Target, ribosome-binding factor A from Actinomycetota: MGVDRFPRMRRVNAIVWEVLAAEVHGLSDPRLSGVTITGVETSPDLRRAVVFFSSADMGRLEETGEGLASAAGRLQALLASQVRLKYTPRLEFRPDRGVIAGMKIEDLLMGAPTPGPGGGE

Starting binder: GEVEARVYMHASKYGEVFVLGKFSRPVSREVAREIVRRVAERYGLEELAEEFERKPGNPTSFLFAVERPVEEAEKYSSFAVFRLRVRQ

This is the structural model for those sequences.
Amino acid sequence: MGVDRFPRMRRVNAIVWEVLAAEVHGLSDPRLSGVTITGVETSPDLRRAVVFFSSADMGRLEETGEGLASAAGRLQALLASQVRLKYTPRLEFRPDRGVIAGMKIEDLLMGAPTPGPGGGE
Amino acid sequence: GEVEARVYMHASKYGEVFVLGKFSRPVSREVAREIVRRVAERYGLEELAEEFERKPGNPTSFLFAVERPVEEAEKYSSFAVFRLRVRQ
């Protein structure tokens, strides 16, 4: 089982991730256009969280990181207002090197086009 | 019409696999379900289909956190673009 810490930390990480992934799109900083929050790793003491990100434009990854760093306090405040944790972690943003290194384009086609008048399914 | 789904997966050091998809335009729940089903099949993440059915739909995105053993989770970090034809 590992200790009971892993189940709790996984819940914390998922909660923080869902809030930040949603809230980052409400920020008006143009450096954050196209940003995606891909994961969160919160420290067991809840005082620090590493927040992984990617960008639709890989050439702007450093710029996106600067925008996130500038918004870190605001994002932490938004997190505090929405999530009840013993501590609201200080946010540190890092590029998601695994996502970036693994980038692929895959085609997924749903079977035949959906038939019928005007129907799209 | 064609829909793109940009799918991001991040594996944490705790064995979490964060799965986030963003659609190029809003989609019906039926289209979102099919995309999630295909992503689940493609990556062997069978619980995504059930998690999708248990959550209210979002027409522009999906987010799931699932669990794998730590040594297996690391191979899930990826980005992929899925393209679906919904209607001619």

Every structure and outcome here was computed by structure prediction, and nothing was measured in the laboratory.

## Variant 1: positions 9, 16 and 20

The p.Met9Trp + p.Glu16Asp + p.Leu20Phe variant's predicted grip on the target was far looser than before. In the starting binder, Glu16 lay against target Arg10 and Asn13, hydrogen-bonding to the latter, and Leu20 rested on target Trp17 and Thr36. Met9 only grazed target Val99. Added aromatic bulk or a shorter reach at position 16 might have spoiled the fit, but no reliable complex emerged to test either idea.

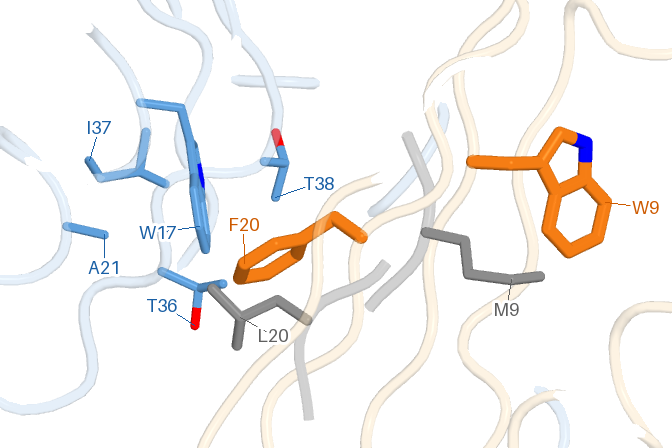
Binder p.Leu20Phe and p.Met9Trp near target Trp17 and Thr36, with old side chains gray, new ones orange and target residues blue. In every panel, a dashed line is a polar contact in that particular model; some don't hold up in repeat predictions, and the text doesn't count them.

## Variant 2: positions 42 and 83

With p.Arg42His + p.Arg83His installed, the design was predicted to be a far inferior binder. Binder Arg42, in helix 1, had formed a salt bridge with target Glu106. Arg83, in strand 4, had lain against target Ile105 and paired backbones with Leu108. Histidine is shorter and usually neutral, making it a poor substitute in a salt bridge, though the new pose was too uncertain to interpret.

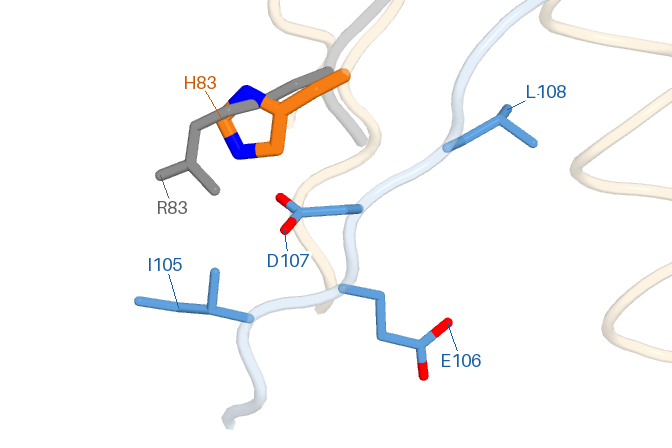
Binder p.Arg83His near target Ile105 and Leu108, with the variant overlaid on the parent's pose.

## Variant 3: positions 38 and 42

The p.Arg38Lys + p.Arg42Ile variant was predicted to lose much of its affinity. Binder Arg38 had touched target Leu108 and hydrogen-bonded to the backbone of Leu109. Lysine offers fewer hydrogen-bond donors, and isoleucine at position 42 cannot pair with target Glu106. Without a dependable pose, the two effects could not be separated.

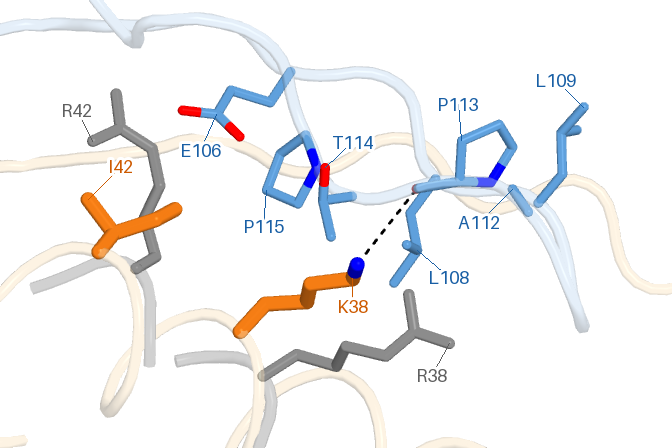
Binder p.Arg38Lys and p.Arg42Ile near target Glu106, Leu108 and Leu109.

## Variant 4: positions 63, 79 and 87

In the p.Leu63Phe + p.Phe79Ala + p.Arg87Met variant, predicted recognition of the target was poorer. Binder Phe63 kept leucine's contacts with target Trp17 and Glu18, and Met87 newly touched target Ala112. Ala79, in strand 4, retained target Met103 and the backbone pairing with Lys104, but could not reach Val99. Binder His10 also stopped packing against target Asp96, and binder Arg38 against Leu108. Removing the ring from a hydrophobic patch was a plausible, unproven cause.

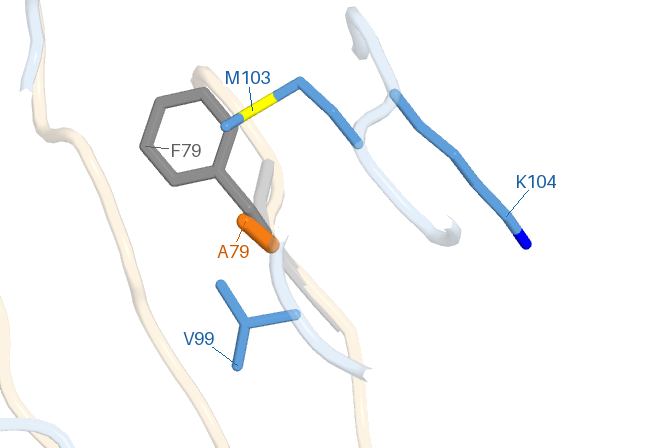
Binder p.Phe79Ala beside target Val99, Met103 and Lys104.

## Variant 5: positions 8 and 55

The p.Tyr8Phe + p.Lys55Ile pair gave a much worse predicted binder. Binder Tyr8, in strand 1, had rested on target Thr36, Thr38 and Val99, while the loop residue Lys55 only brushed target Glu18. The mutations removed a hydroxyl and a positive charge. No trustworthy complex was obtained, and the old contacts did not explain so large a drop.

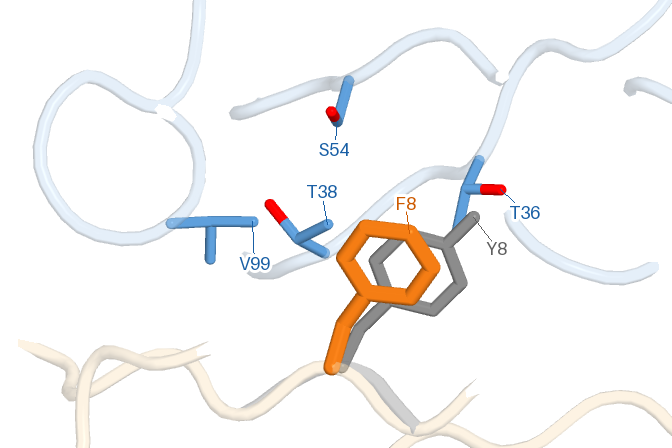
Binder p.Tyr8Phe near target Thr36, Thr38 and Val99, with the variant overlaid on the parent's pose.

## Variant 6: positions 20 and 51

The p.Leu20Thr + p.Glu51Leu variant's modelled grip was tighter than before, and it became the parent sequence. Binder Thr20, in strand 2, kept target Thr36 but gave up Trp17. Position 51, in helix 2, had no lasting target contact in either form. Elsewhere, binder Arg6 reached target Ala56 and binder Tyr8 reached Ser54. Threonine is small and suits β-strands, so it may have let the sheet settle differently, although Leu51 could have helped through the binder's fold.

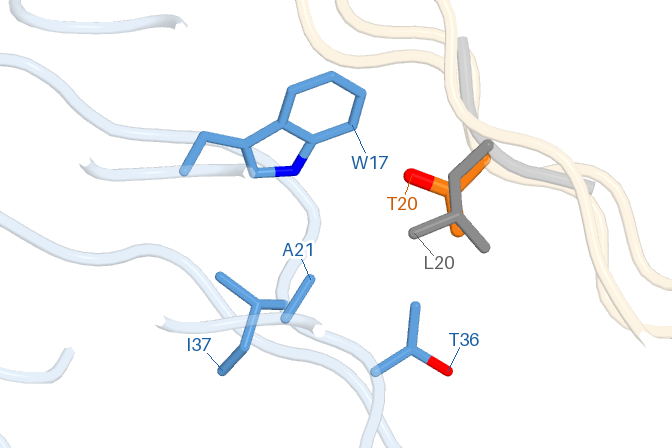
Binder p.Leu20Thr near target Trp17 and Thr36.

## Variant 7: positions 8 and 10

With p.Tyr8Phe + p.His10Arg installed, the design was predicted to be a superior binder, and both mutations entered the parent sequence. Binder Arg10 replaced histidine's hydrogen bond to target Asp96 with a salt bridge, keeping Thr38 and Phe52 but leaving Gly39. Binder Phe8 held target Thr36, Thr38 and Val99 while releasing Ser54.

Binder Phe79 gained packing on target Gly102 and Glu106, and binder Val81 on Glu106, whereas binder Arg6, Glu34 and Arg38 lost contacts. The new charge pair was a likely contributor. Phe8 was evidently acceptable here, which cast suspicion on Ile55 in variant 5, although the backgrounds differed.

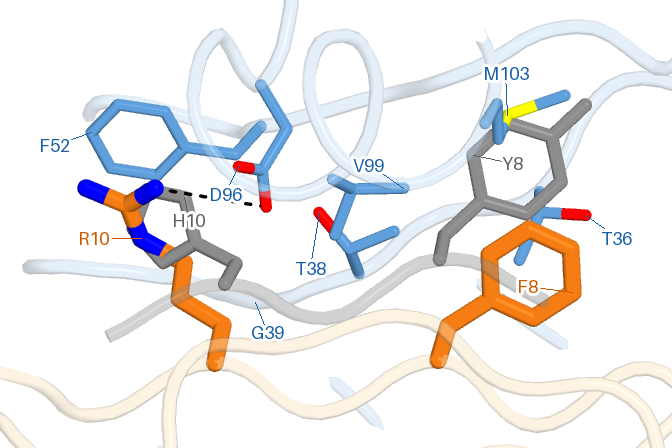
Binder p.His10Arg and p.Tyr8Phe near target Thr38, Phe52, Asp96 and Val99.

## Variant 8: positions 8 and 22

The p.Phe8Trp + p.Lys22Asn variant was predicted to lose affinity sharply. Binder Trp8 kept the earlier packing and added a hydrogen bond to target Ser54. The shorter Asn22 still hydrogen-bonded to target Thr36, but lost lysine's packing there and its bond to the Val35 backbone. The binder shifted: helix 1 gained contacts, while Phe79 and Val81 lost their recently acquired ones. Extra bulk or lost reach may have unseated the sheet.

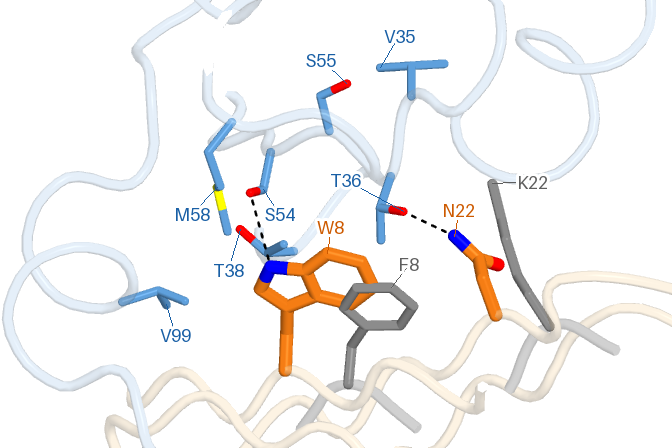
Binder p.Phe8Trp and p.Lys22Asn near target Val35, Thr36 and Ser54.

## Variant 9: positions 6 and 10

In the p.Arg6Tyr + p.Arg10Lys variant, computed recognition was far poorer, with no credible pose. Binder Arg6 had scarcely met target Ala56, whereas binder Arg10 had supplied the salt bridge to Asp96. Lysine keeps the charge but lacks arginine's flat, multiply hydrogen-bonding tip. That difference may have mattered, though Tyr6 could also have contributed.

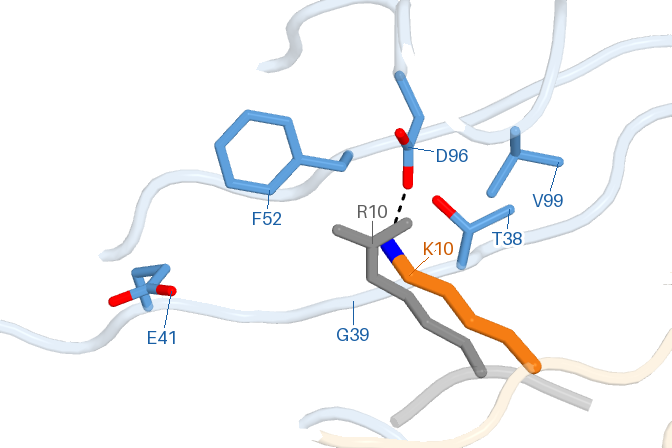
Binder p.Arg10Lys near target Thr38, Phe52 and Asp96.

## Variant 10: positions 10 and 83

The p.Arg10Gln + p.Arg83Lys pair yielded a much worse predicted binder. Binder Gln10 stayed against target Thr38 and Phe52 but lost Asp96 entirely. Lys83 gained backbone hydrogen bonds with target Glu106 and Leu108, and binder Leu63 touched target Ala21. These additions apparently did not offset the missing salt bridge, which neutral glutamine cannot form.

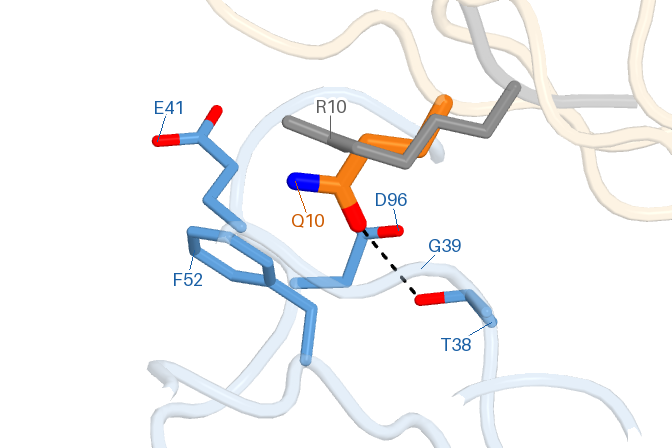
Binder p.Arg10Gln near target Thr38, Phe52 and Asp96.

## Variant 11: positions 16, 22 and 38

The p.Glu16Asp + p.Lys22Arg + p.Arg38His variant's predicted grip was much looser than before. Binder Asp16 kept its hydrogen bond to target Asn13 but no longer packed against it. Arg22 retained the target Val35 backbone while trading Thr36 for His25. His38 engaged target Glu106 and Leu108, yet binder Phe79 and Val81 lost their packing on Glu106, and Phe79 left Gly102. As in variant 8, gains at helix 1 seemed a poor exchange for losses at position 22 and strand 4.

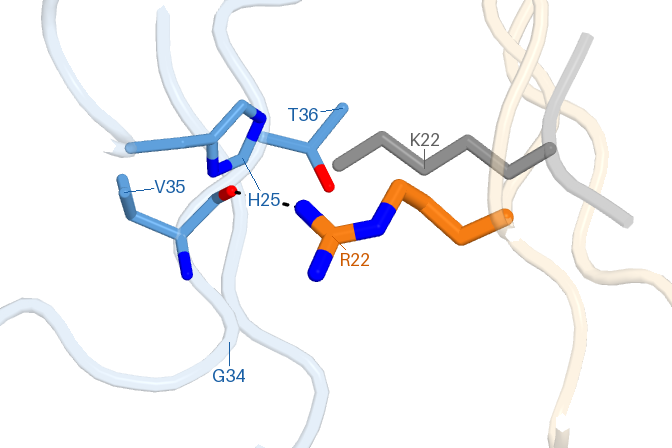
Binder p.Lys22Arg near target His25, Val35 and Thr36.

## Variant 12: positions 16, 42 and 74

With p.Glu16Gln + p.Arg42Lys + p.Glu74Arg installed, the design was modelled as a superior binder and became the parent sequence. Binder Gln16 still hydrogen-bonded to target Asn13, though without packing on it, and added a bond to the backbone of target Arg10. Glutamine has glutamate's length, but its amide can donate to a backbone carbonyl.

Binder positions 42 and 74 made no persistent target contact before or after. Binder Val70, sharing helix 3 with Arg74, gained target Phe6, while binder Arg10 left Thr38. The new hydrogen bond offered the most direct explanation, but was never tested alone.

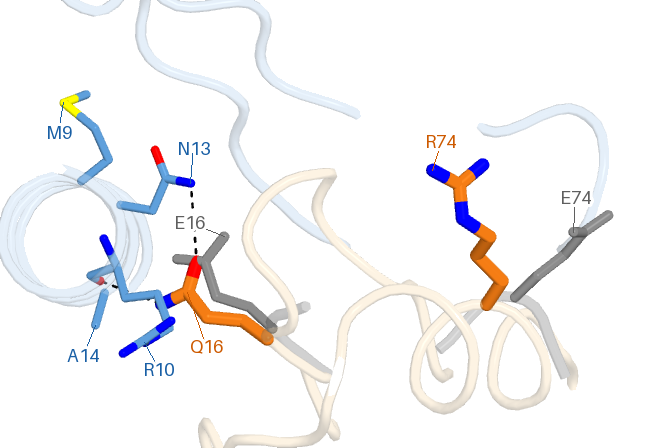
Binder p.Glu16Gln and p.Glu74Arg, shown with target Met9, Arg10, Asn13 and Ala14.

## Variant 13: positions 10, 63 and 65

The p.Arg10Lys + p.Leu63Phe + p.Ala65Pro variant was predicted to lose a great deal of affinity. Binder Lys10 kept target Phe52 but lost Asp96, so charge alone did not preserve the salt bridge. Phe63 and Pro65 still touched target Trp17, and Phe63 added Ala21. The pose moved, costing binder Lys22 its hydrogen bond to target Thr36 and binder Phe79 its contacts with Gly102 and Glu106. Proline, lacking a backbone NH, may also have disturbed strand 3.

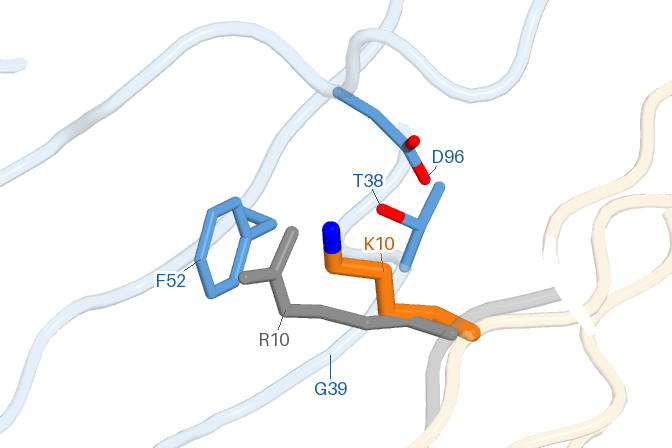
Binder p.Arg10Lys near target Phe52 and Asp96, with the parent binder overlaid on the new pose.

## Variant 14: positions 18 and 55

In the p.Phe18Arg + p.Lys55Tyr variant, predicted recognition was much poorer, and no convincing complex formed. Binder Phe18, in strand 2, had nestled among target Asn13, Trp17, Gly39 and Val40. Burying a charge in this uncharged site would probably be costly. Binder Lys55 had only skimmed target Glu18, though its replacement could not be discounted.

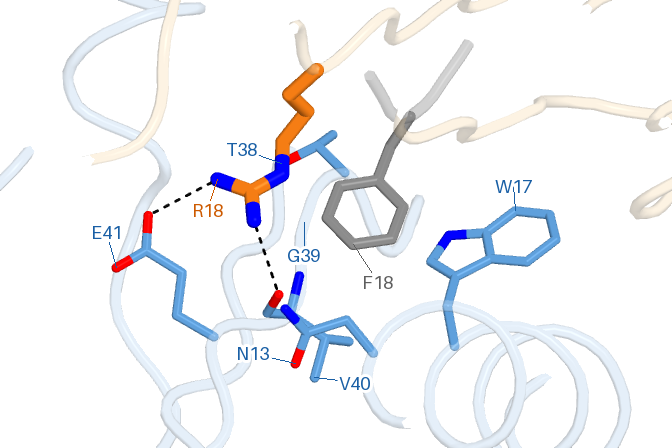
Binder p.Phe18Arg near target Asn13, Trp17, Gly39 and Val40.

## Variant 15: positions 8, 13 and 63

The p.Phe8Pro + p.Lys13His + p.Leu63Gln combination made a far worse predicted binder. Binder Pro8 kept target Thr38 and Val99 but lost Thr36. His13 preserved the backbone bond to target Glu41, and the more polar Gln63 still lay on Trp17. The pose shifted, with binder Tyr14 gaining contacts as Phe79 and Val81 again lost theirs around target Gly102 and Glu106. Proline may have both underfilled the site and distorted strand 1.

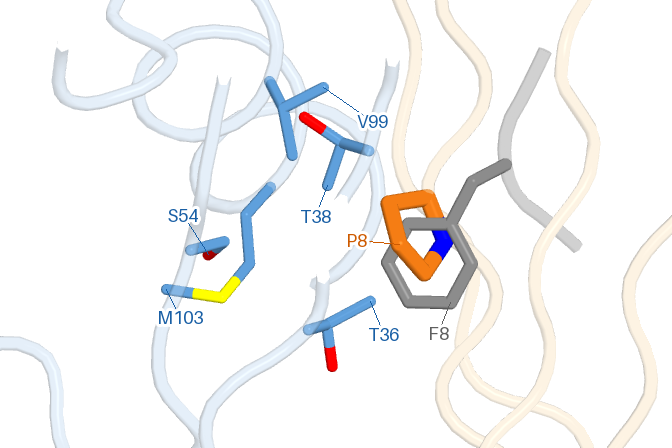
Binder p.Phe8Pro near target Thr36, Thr38 and Val99.

## Variant 16: positions 18, 22 and 83

The p.Phe18Glu + p.Lys22Ser + p.Arg83His variant's computed grip was far looser than before, and its placement was unreliable. Binder Glu18 put a charge where the ring had met target Trp17 and Val40, echoing variant 14 with the opposite sign. Ser22 was probably too short to bridge target Val35 and Thr36. Binder Arg83 had been only marginally engaged, so the other two mutations were the likelier causes.

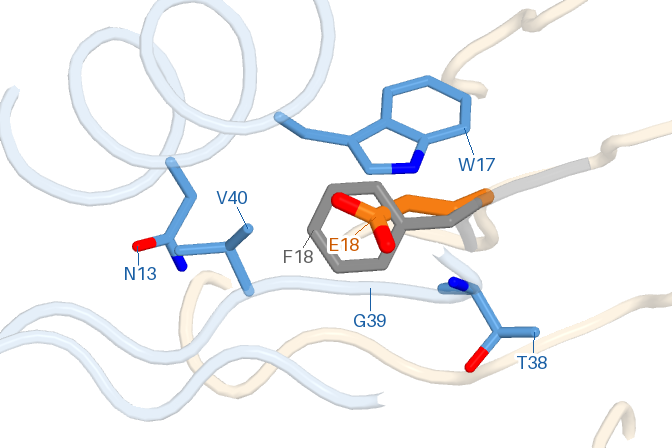
Binder p.Phe18Glu near target Asn13, Trp17 and Val40, with the variant overlaid on the parent's pose.

## What the predictions favored

The best design was variant 12, which carried p.Tyr8Phe + p.His10Arg + p.Glu16Gln + p.Leu20Thr + p.Arg42Lys + p.Glu51Leu + p.Glu74Arg. It had a confidently modelled interface and was predicted to bind far better than the starting design.

Final binder: GEVEARVFMRASKYGQVFVTGKFSRPVSREVAREIVRRVAEKYGLEELAELFERKPGNPTSFLFAVERPVEEARKYSSFAVFRLRVRQ

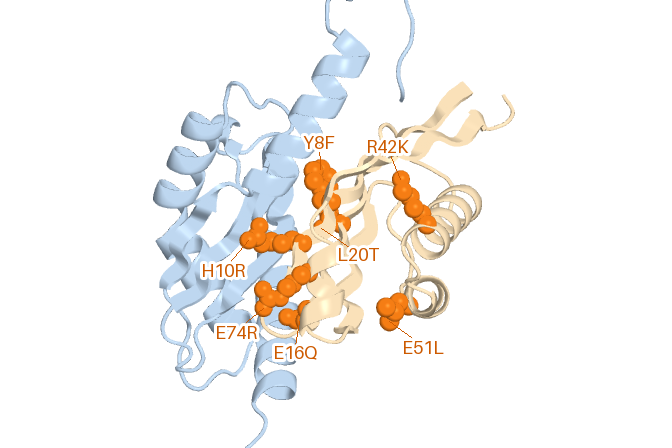
The final complex, with the target pale blue, the binder pale orange and side chains that differ from the start as orange spheres.

Because mutations always came in groups, each preference was an inference. The predictions favored phenylalanines at binder position 8, over target Thr36, Thr38 and Val99; at 18, against Trp17, Gly39 and Val40; and at 79, along Val99, Gly102, Met103 and Glu106, assisted by binder Val81.

Around those rings, they favored polar side chains with the right reach: binder Arg10 for target Asp96, Gln16 for target Asn13 and the Arg10 backbone, and Lys22 for target Val35 and Thr36. A small threonine suited position 20. Binder Glu67 supplied a salt bridge to target Arg10, and Lys13 a backbone bond to Glu41, while Leu63 and Ala65 covered target Trp17, and Tyr14 and Val70 covered Phe6.

The predictions disfavored variants with a charge at position 18, lysine or glutamine at 10, aspartate at 16, a replacement for Lys22, tryptophan at 8, alanine at 79, or proline in a strand. New contacts elsewhere did not rescue designs that lost the Asp96 salt bridge or the packing around target Gly102 and Glu106.